The starting design is a 117-residue nanobody modelled against a RidA family protein from Pseudomonadota. Residues are numbered sequentially along each chain, not by an antibody scheme.

Target: MTSLQNALAATVLVLCTSGGAMAQAVIHNQDDANSPFAGSVIVPPGYTTYYISGSGPTVTNLNAPKDSIESFGDTATQTRTTLEGLKAKMEKLGVGFGDVVQARVYLAADPMNGGKMNPAAMNATWKTFFGTTAQPNKPARATIEAANLVKRGALVEIEFVAAKMVTPKR

Starting nanobody: QVQLQESGGGLVQPGGSLRLSCAASGSTSSINKMGWYRQAPGKQRELVAAIFSDGFTIYADSVKGRFTISRDNAKNTVYLQMNSLKPEDTAVYYCTATNFGKKKTYWGQGTQVTVSS

The nanobody's CDR2 lies across a helical surface of the target, with Phe52 against Ala76 and Thr77, Phe56 against Arg80, Thr125 and Thr128, and Ile58 against Ala124 and Thr125. In CDR3, Phe100 covers the target's Gly73, Asp74, Thr77 and Met112, while Thr98, Lys103 and Thr105 meet the loop carrying Pro111 and Met112. The binder's Lys33, Asp54 and Asp61 form salt bridges with Asp74, Arg80 and Lys127, respectively.

Every structure and outcome here comes from computer prediction, with no laboratory measurement behind it. Each mutant is compared with the parent, the best design up to that point.

The first mutant combines F56H and F100D and ranks far worse. Both edits replace a phenyl ring with something more polar, and the model can no longer place the nanobody reliably. Asp100 would bring a negative charge beside the target's Asp74, a plausible source of repulsion, though His56 may contribute too.

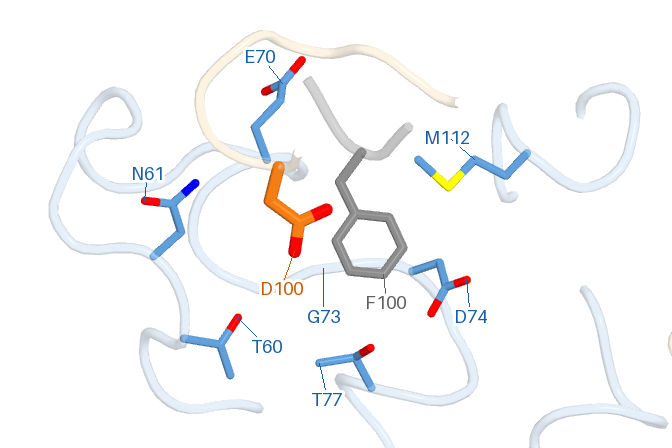
F100D beside the target's Gly73, Asp74, Thr77 and Met112, with the old side chain gray, the new one orange and target residues blue. Throughout, dashed lines are the polar contacts of just the one model drawn; the discussion ignores those that don't recur across predictions.

With F52T and I58L, predicted binding is much weaker and the pose is uncertain. Threonine has less surface than Phe52 to offer the target's Ala76 and Thr77. Leucine keeps the size of Ile58 but branches differently, which could alter its fit against Ala124 and Thr125.

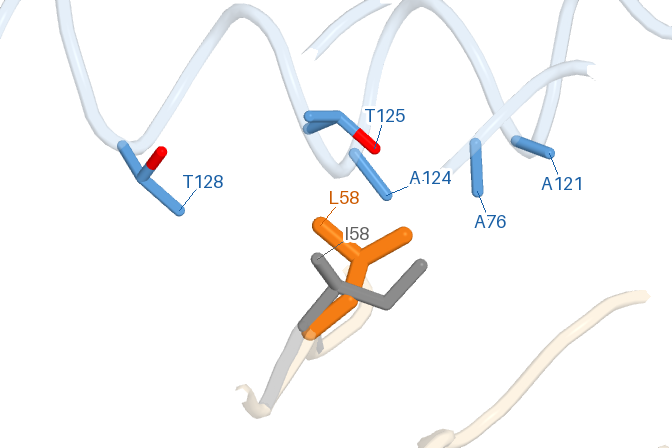
I58L, overlaid on the parent's pose, near the target's Ala124 and Thr125.

F100K on its own ranks far worse. A lysine might seem a good partner for the target's Asp74, but no dependable complex emerges. The broad face of Phe100, spread from Gly73 to Met112, probably supplies packing that a flexible, charged chain cannot replace.

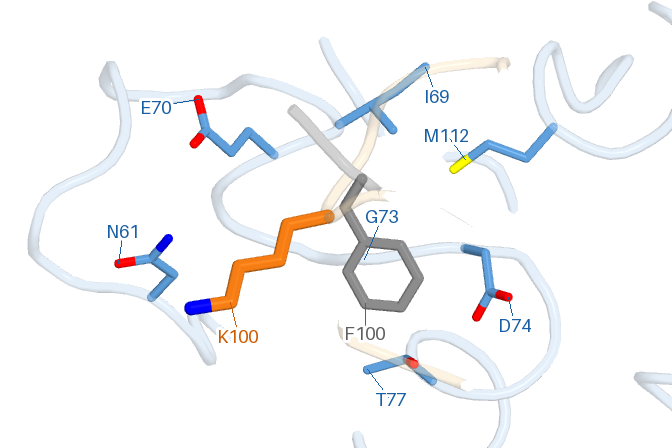
F100K, overlaid on the parent's pose, among the target's Gly73, Asp74, Thr77 and Met112.

Pairing Y59T with T105V gives a worse ranking, with no settled pose. The binder's Tyr59 only grazes Ala124, whereas Thr105 hydrogen-bonds to the backbone of the target's Met112. Valine resembles threonine in shape but lacks its hydroxyl, a possible explanation that this pair cannot isolate.

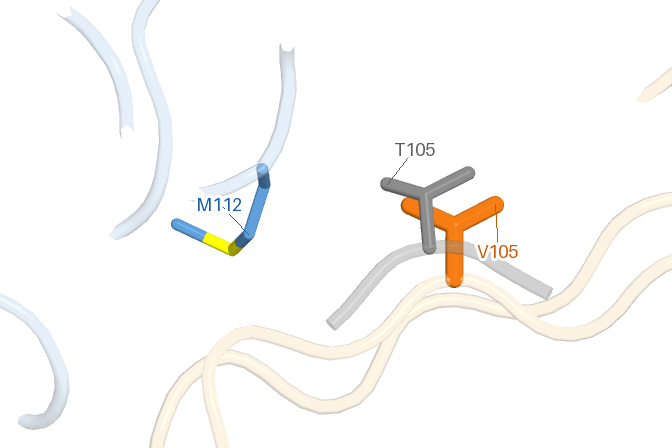
T105V next to the target's Met112.

The mutant carrying F56I and T105L is predicted to bind more weakly. Isoleucine gives up the flat ring that lies against the target's Arg80, and leucine has no side-chain hydroxyl for the Met112 backbone. With the placement uncertain, either loss could be responsible.

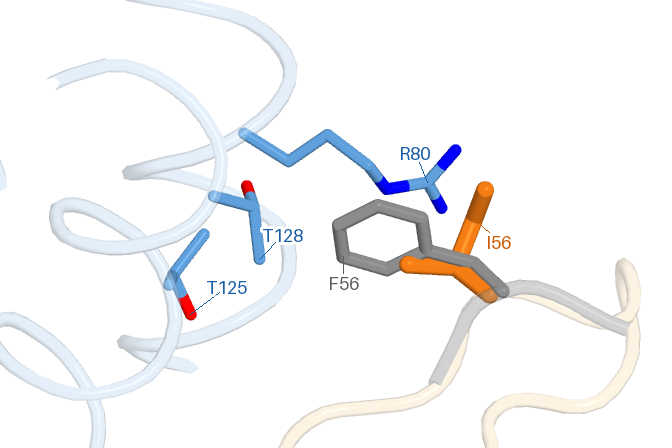
F56I, overlaid on the parent's pose, by the target's Arg80, Thr125 and Thr128.

G101K together with T105F ranks far worse. The binder's Gly101 sits at the edge of contact with Glu70, where a lysine could in principle pair with the acid, but the model finds no convincing arrangement. The lysine may crowd the loop, or the bulky, nonpolar Phe105 may suit the Met112 backbone poorly.

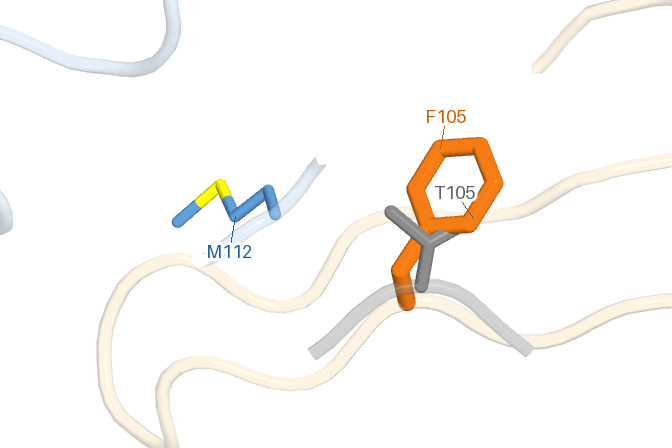
T105F next to the target's Met112.

Two tyrosines, D54Y and I58Y, leave predicted binding much weaker and the docking unresolved. The first removes the acid that pairs with the target's Arg80. The second puts a large ring where compact Ile58 meets Ala124 and Thr125, perhaps more than that helix surface accommodates.

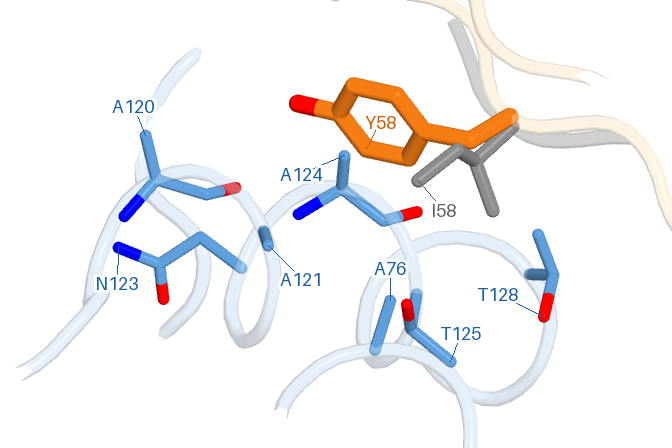
I58Y, overlaid on the parent's pose, near the target's Ala121, Ala124 and Thr125.

K33T with F100Y also ranks far worse, without a trustworthy pose. Thr33 cannot reproduce the salt bridge from CDR1 to the target's Asp74, and Tyr100 adds a hydroxyl to a ring already surrounded by target residues. Their separate effects are unknown.

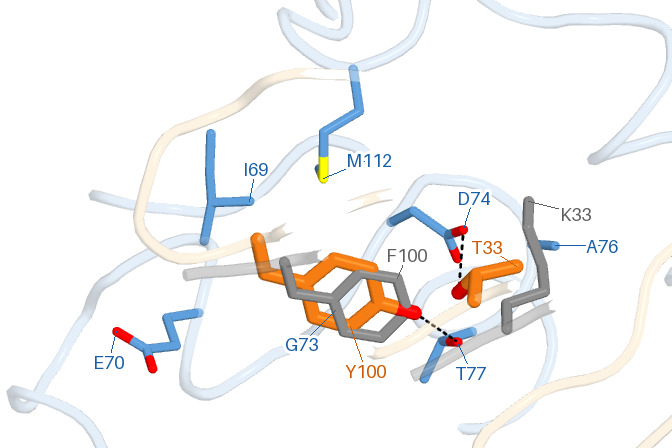
F100Y and K33T near the target's Gly73, Asp74, Thr77 and Met112.

Predicted binding falls sharply for F52L and D54N. Leucine stays hydrophobic but loses the aromatic face against the target's Ala76 and Thr77, while asparagine keeps the shape of Asp54 without its charge for Arg80. Conservative as they look, together they leave the orientation in doubt.

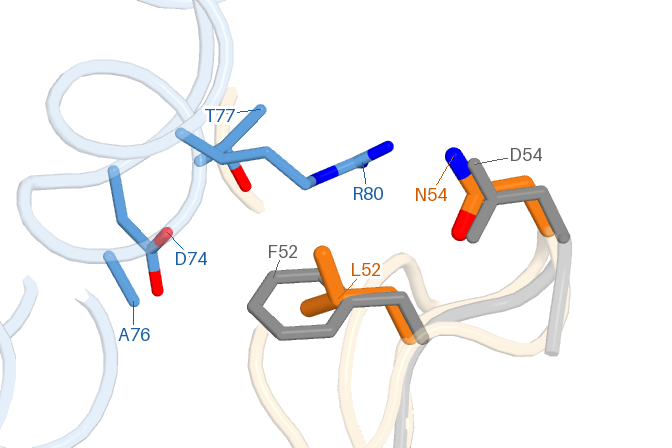
F52L and D54N, overlaid on the parent's pose, by the target's Ala76, Thr77 and Arg80.

The single edit I58H ranks far worse and yields no reliable complex. Ile58 rests on the target's Ala124 and Thr125, whose methyl groups suit an aliphatic partner. A flat, polar imidazole presumably matches them poorly and costs more to bury.

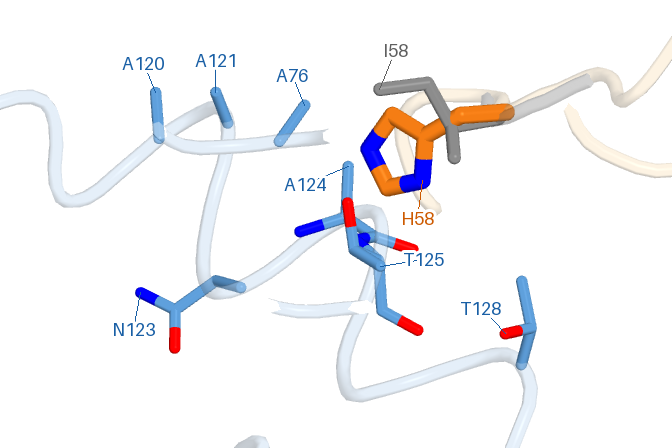
I58H, overlaid on the parent's pose, near the target's Ala124 and Thr125.

F52Y ranks better and becomes the parent. The ring keeps its contact with the target's Ala76, trades Thr77 for Asp74, and now hydrogen-bonds to that aspartate. Adding a donor while keeping the aromatic face is the likely benefit. Elsewhere, the binder's Phe100 shifts from Thr77 toward Glu70, and framework Lys64 loses a hydrogen bond to the Lys127 backbone.

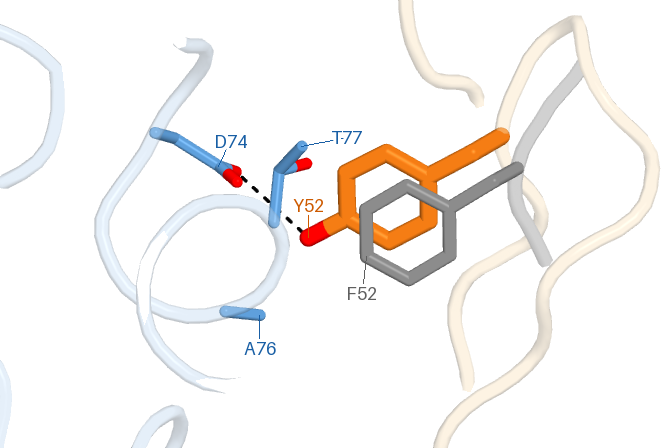
F52Y beside the target's Asp74, Ala76 and Thr77.

On that parent, K33A and G101A are predicted to bind far more tightly, and both are carried forward. Ala33 abandons the salt bridge to Asp74 and makes no steady target contact, so that bridge is dispensable in this setting. Ala101 settles against the target's Glu70 as Phe100 leaves it. The new methyl may steady CDR3, or removing lysine may ease crowding where Tyr52 already engages Asp74; neither edit can take the credit alone.

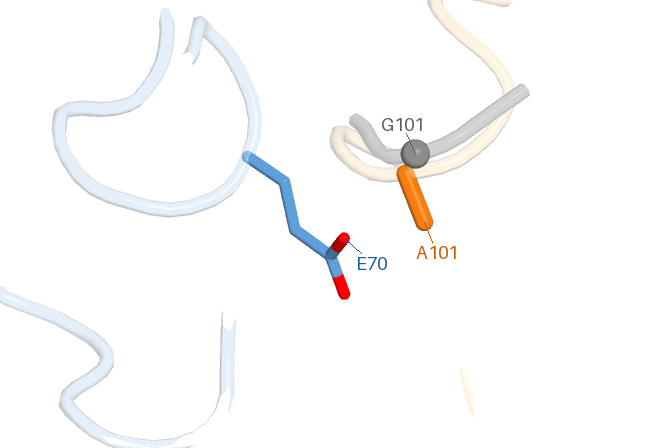
G101A next to the target's Glu70.

Adding D54Y and N99G produces a far worse ranking and an ill-defined complex. The binder again loses its salt bridge to Arg80. Asn99 only brushes the target's Met112, but a glycine there could loosen CDR3 right beside Phe100.

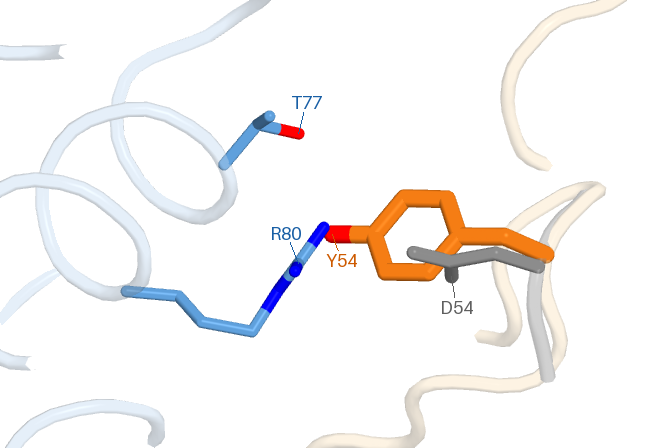
D54Y, overlaid on the parent's pose, by the target's Thr77 and Arg80.

F56V alone is predicted to bind much more weakly, with no clear placement. Valine is hydrophobic but probably too short to span the target's Arg80 and Thr125 as Phe56 does. Histidine and isoleucine also appeared here in lower-ranking mutants, consistent with a need for a large, nonpolar ring.

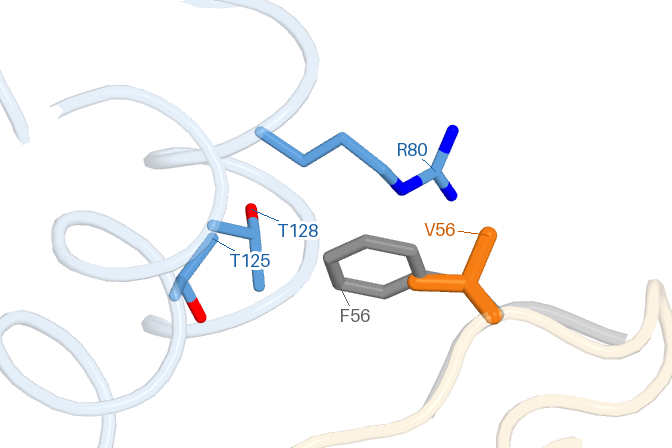
F56V, overlaid on the parent's pose, by the target's Arg80, Thr125 and Thr128.

The combination of A33T and N99D ranks worse. The pose holds, with Thr33 just reaching the target's Asp74 and Asp99 as marginal to Met112 as asparagine was. The binder's Lys103 loses Ile69, and Phe100 regains Glu70. These shifts explain little, though an extra negative charge may be unwelcome near the acidic Glu70 and Asp74.

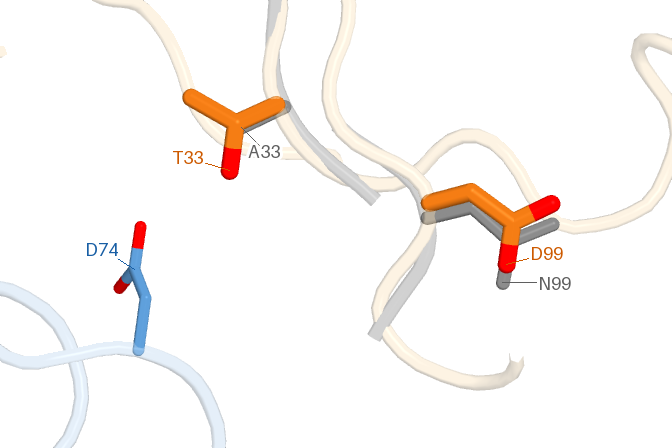
N99D and A33T, shown with the target's Asp74.

Reverting with Y52F and A101G ranks far worse, and confidence in the pose disappears. This removes the hydroxyl that bonds to the target's Asp74 and the methyl that meets Glu70. What remains is the starting design plus K33A, which suggests that Ala33 needs at least one of those edits beside it.

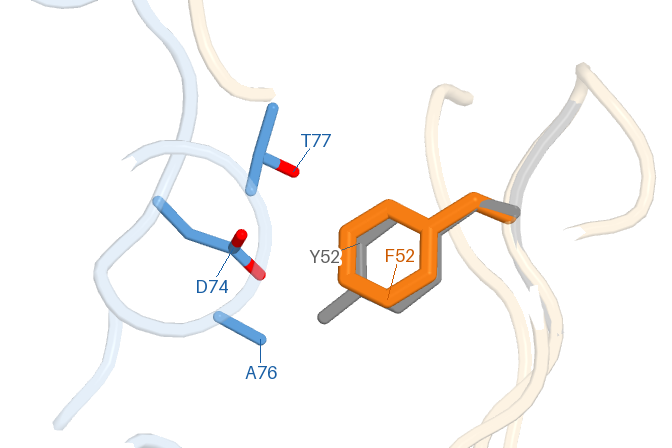
Y52F beside the target's Asp74, Ala76 and Thr77.

N99A with K103R is predicted to bind more tightly, making this mutant the parent. Ala99 stays at the fringe of Met112. Arg103 keeps the lysine's contact with the target's Pro111 and exchanges Ile69 for Glu70, which Ala101 releases, while Phe100 recovers Thr77. A guanidinium group suits an acidic neighbor, although the modelled contact is packing rather than a salt bridge, and Ala99 may share in the gain.

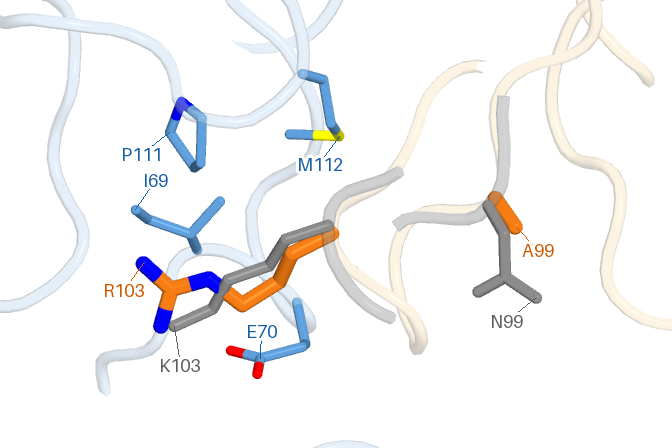
K103R and N99A near the target's Ile69, Glu70, Pro111 and Met112.

A mutant with F100Y and T105Y ranks far worse and cannot be docked with confidence. Tyr100 again adds a hydroxyl within the patch around the target's Thr77 and Met112. Tyr105 has a hydroxyl, but probably holds it too far out to reproduce threonine's bond to the Met112 backbone.

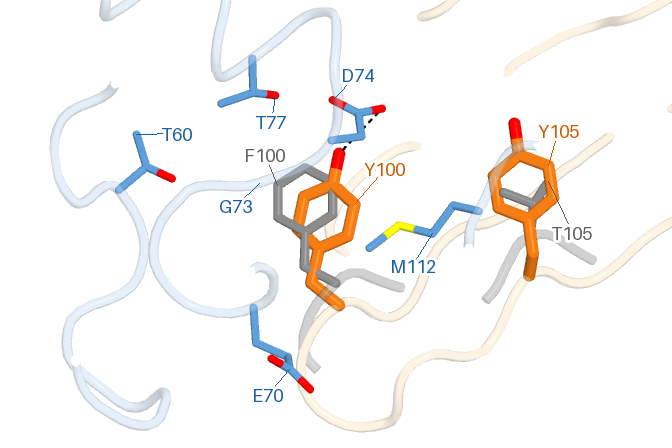
F100Y and T105Y near the target's Gly73, Asp74, Thr77 and Met112.

The best design overall carries K33A, F52Y, N99A, G101A and K103R. It ranks far better than the start, with a confidently predicted interface in which framework Leu47 also contacts the target's Ala120.

Final nanobody: QVQLQESGGGLVQPGGSLRLSCAASGSTSSINAMGWYRQAPGKQRELVAAIYSDGFTIYADSVKGRFTISRDNAKNTVYLQMNSLKPEDTAVYYCTATAFAKRKTYWGQGTQVTVSS

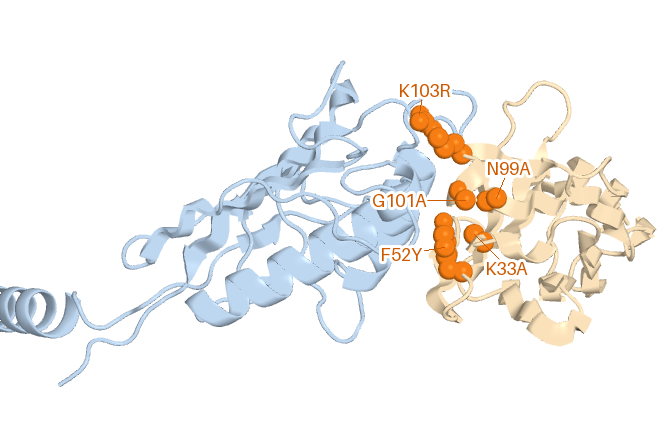
The whole final complex, with the target pale blue, the binder pale orange and side chains that differ from the start as orange spheres.

The predictions favor a binder that covers this target with well-fitted nonpolar side chains: Phe100 over Gly73, Asp74, Thr77 and Met112, Phe56 against Arg80 and Thr125, and Ile58 on Ala124 and Thr125. Single edits support each of these choices, and also favor tyrosine at binder position 52, where it can hydrogen-bond to Asp74.

Around that core, the preferred designs keep Asp54 for the target's Arg80 and Thr105 for the Met112 backbone, though both were only changed alongside other edits. Asp61 against Lys127 and Thr98 against Met112 persist untested. Alanines at binder positions 33, 99 and 101, with Arg103 toward Glu70 and Pro111, are favored in the combinations tried. The predictions argue against charge at position 100, a small side chain at 56 and a polar ring at 58, and more tentatively against removing the acid at 54 or replacing the threonine at 105.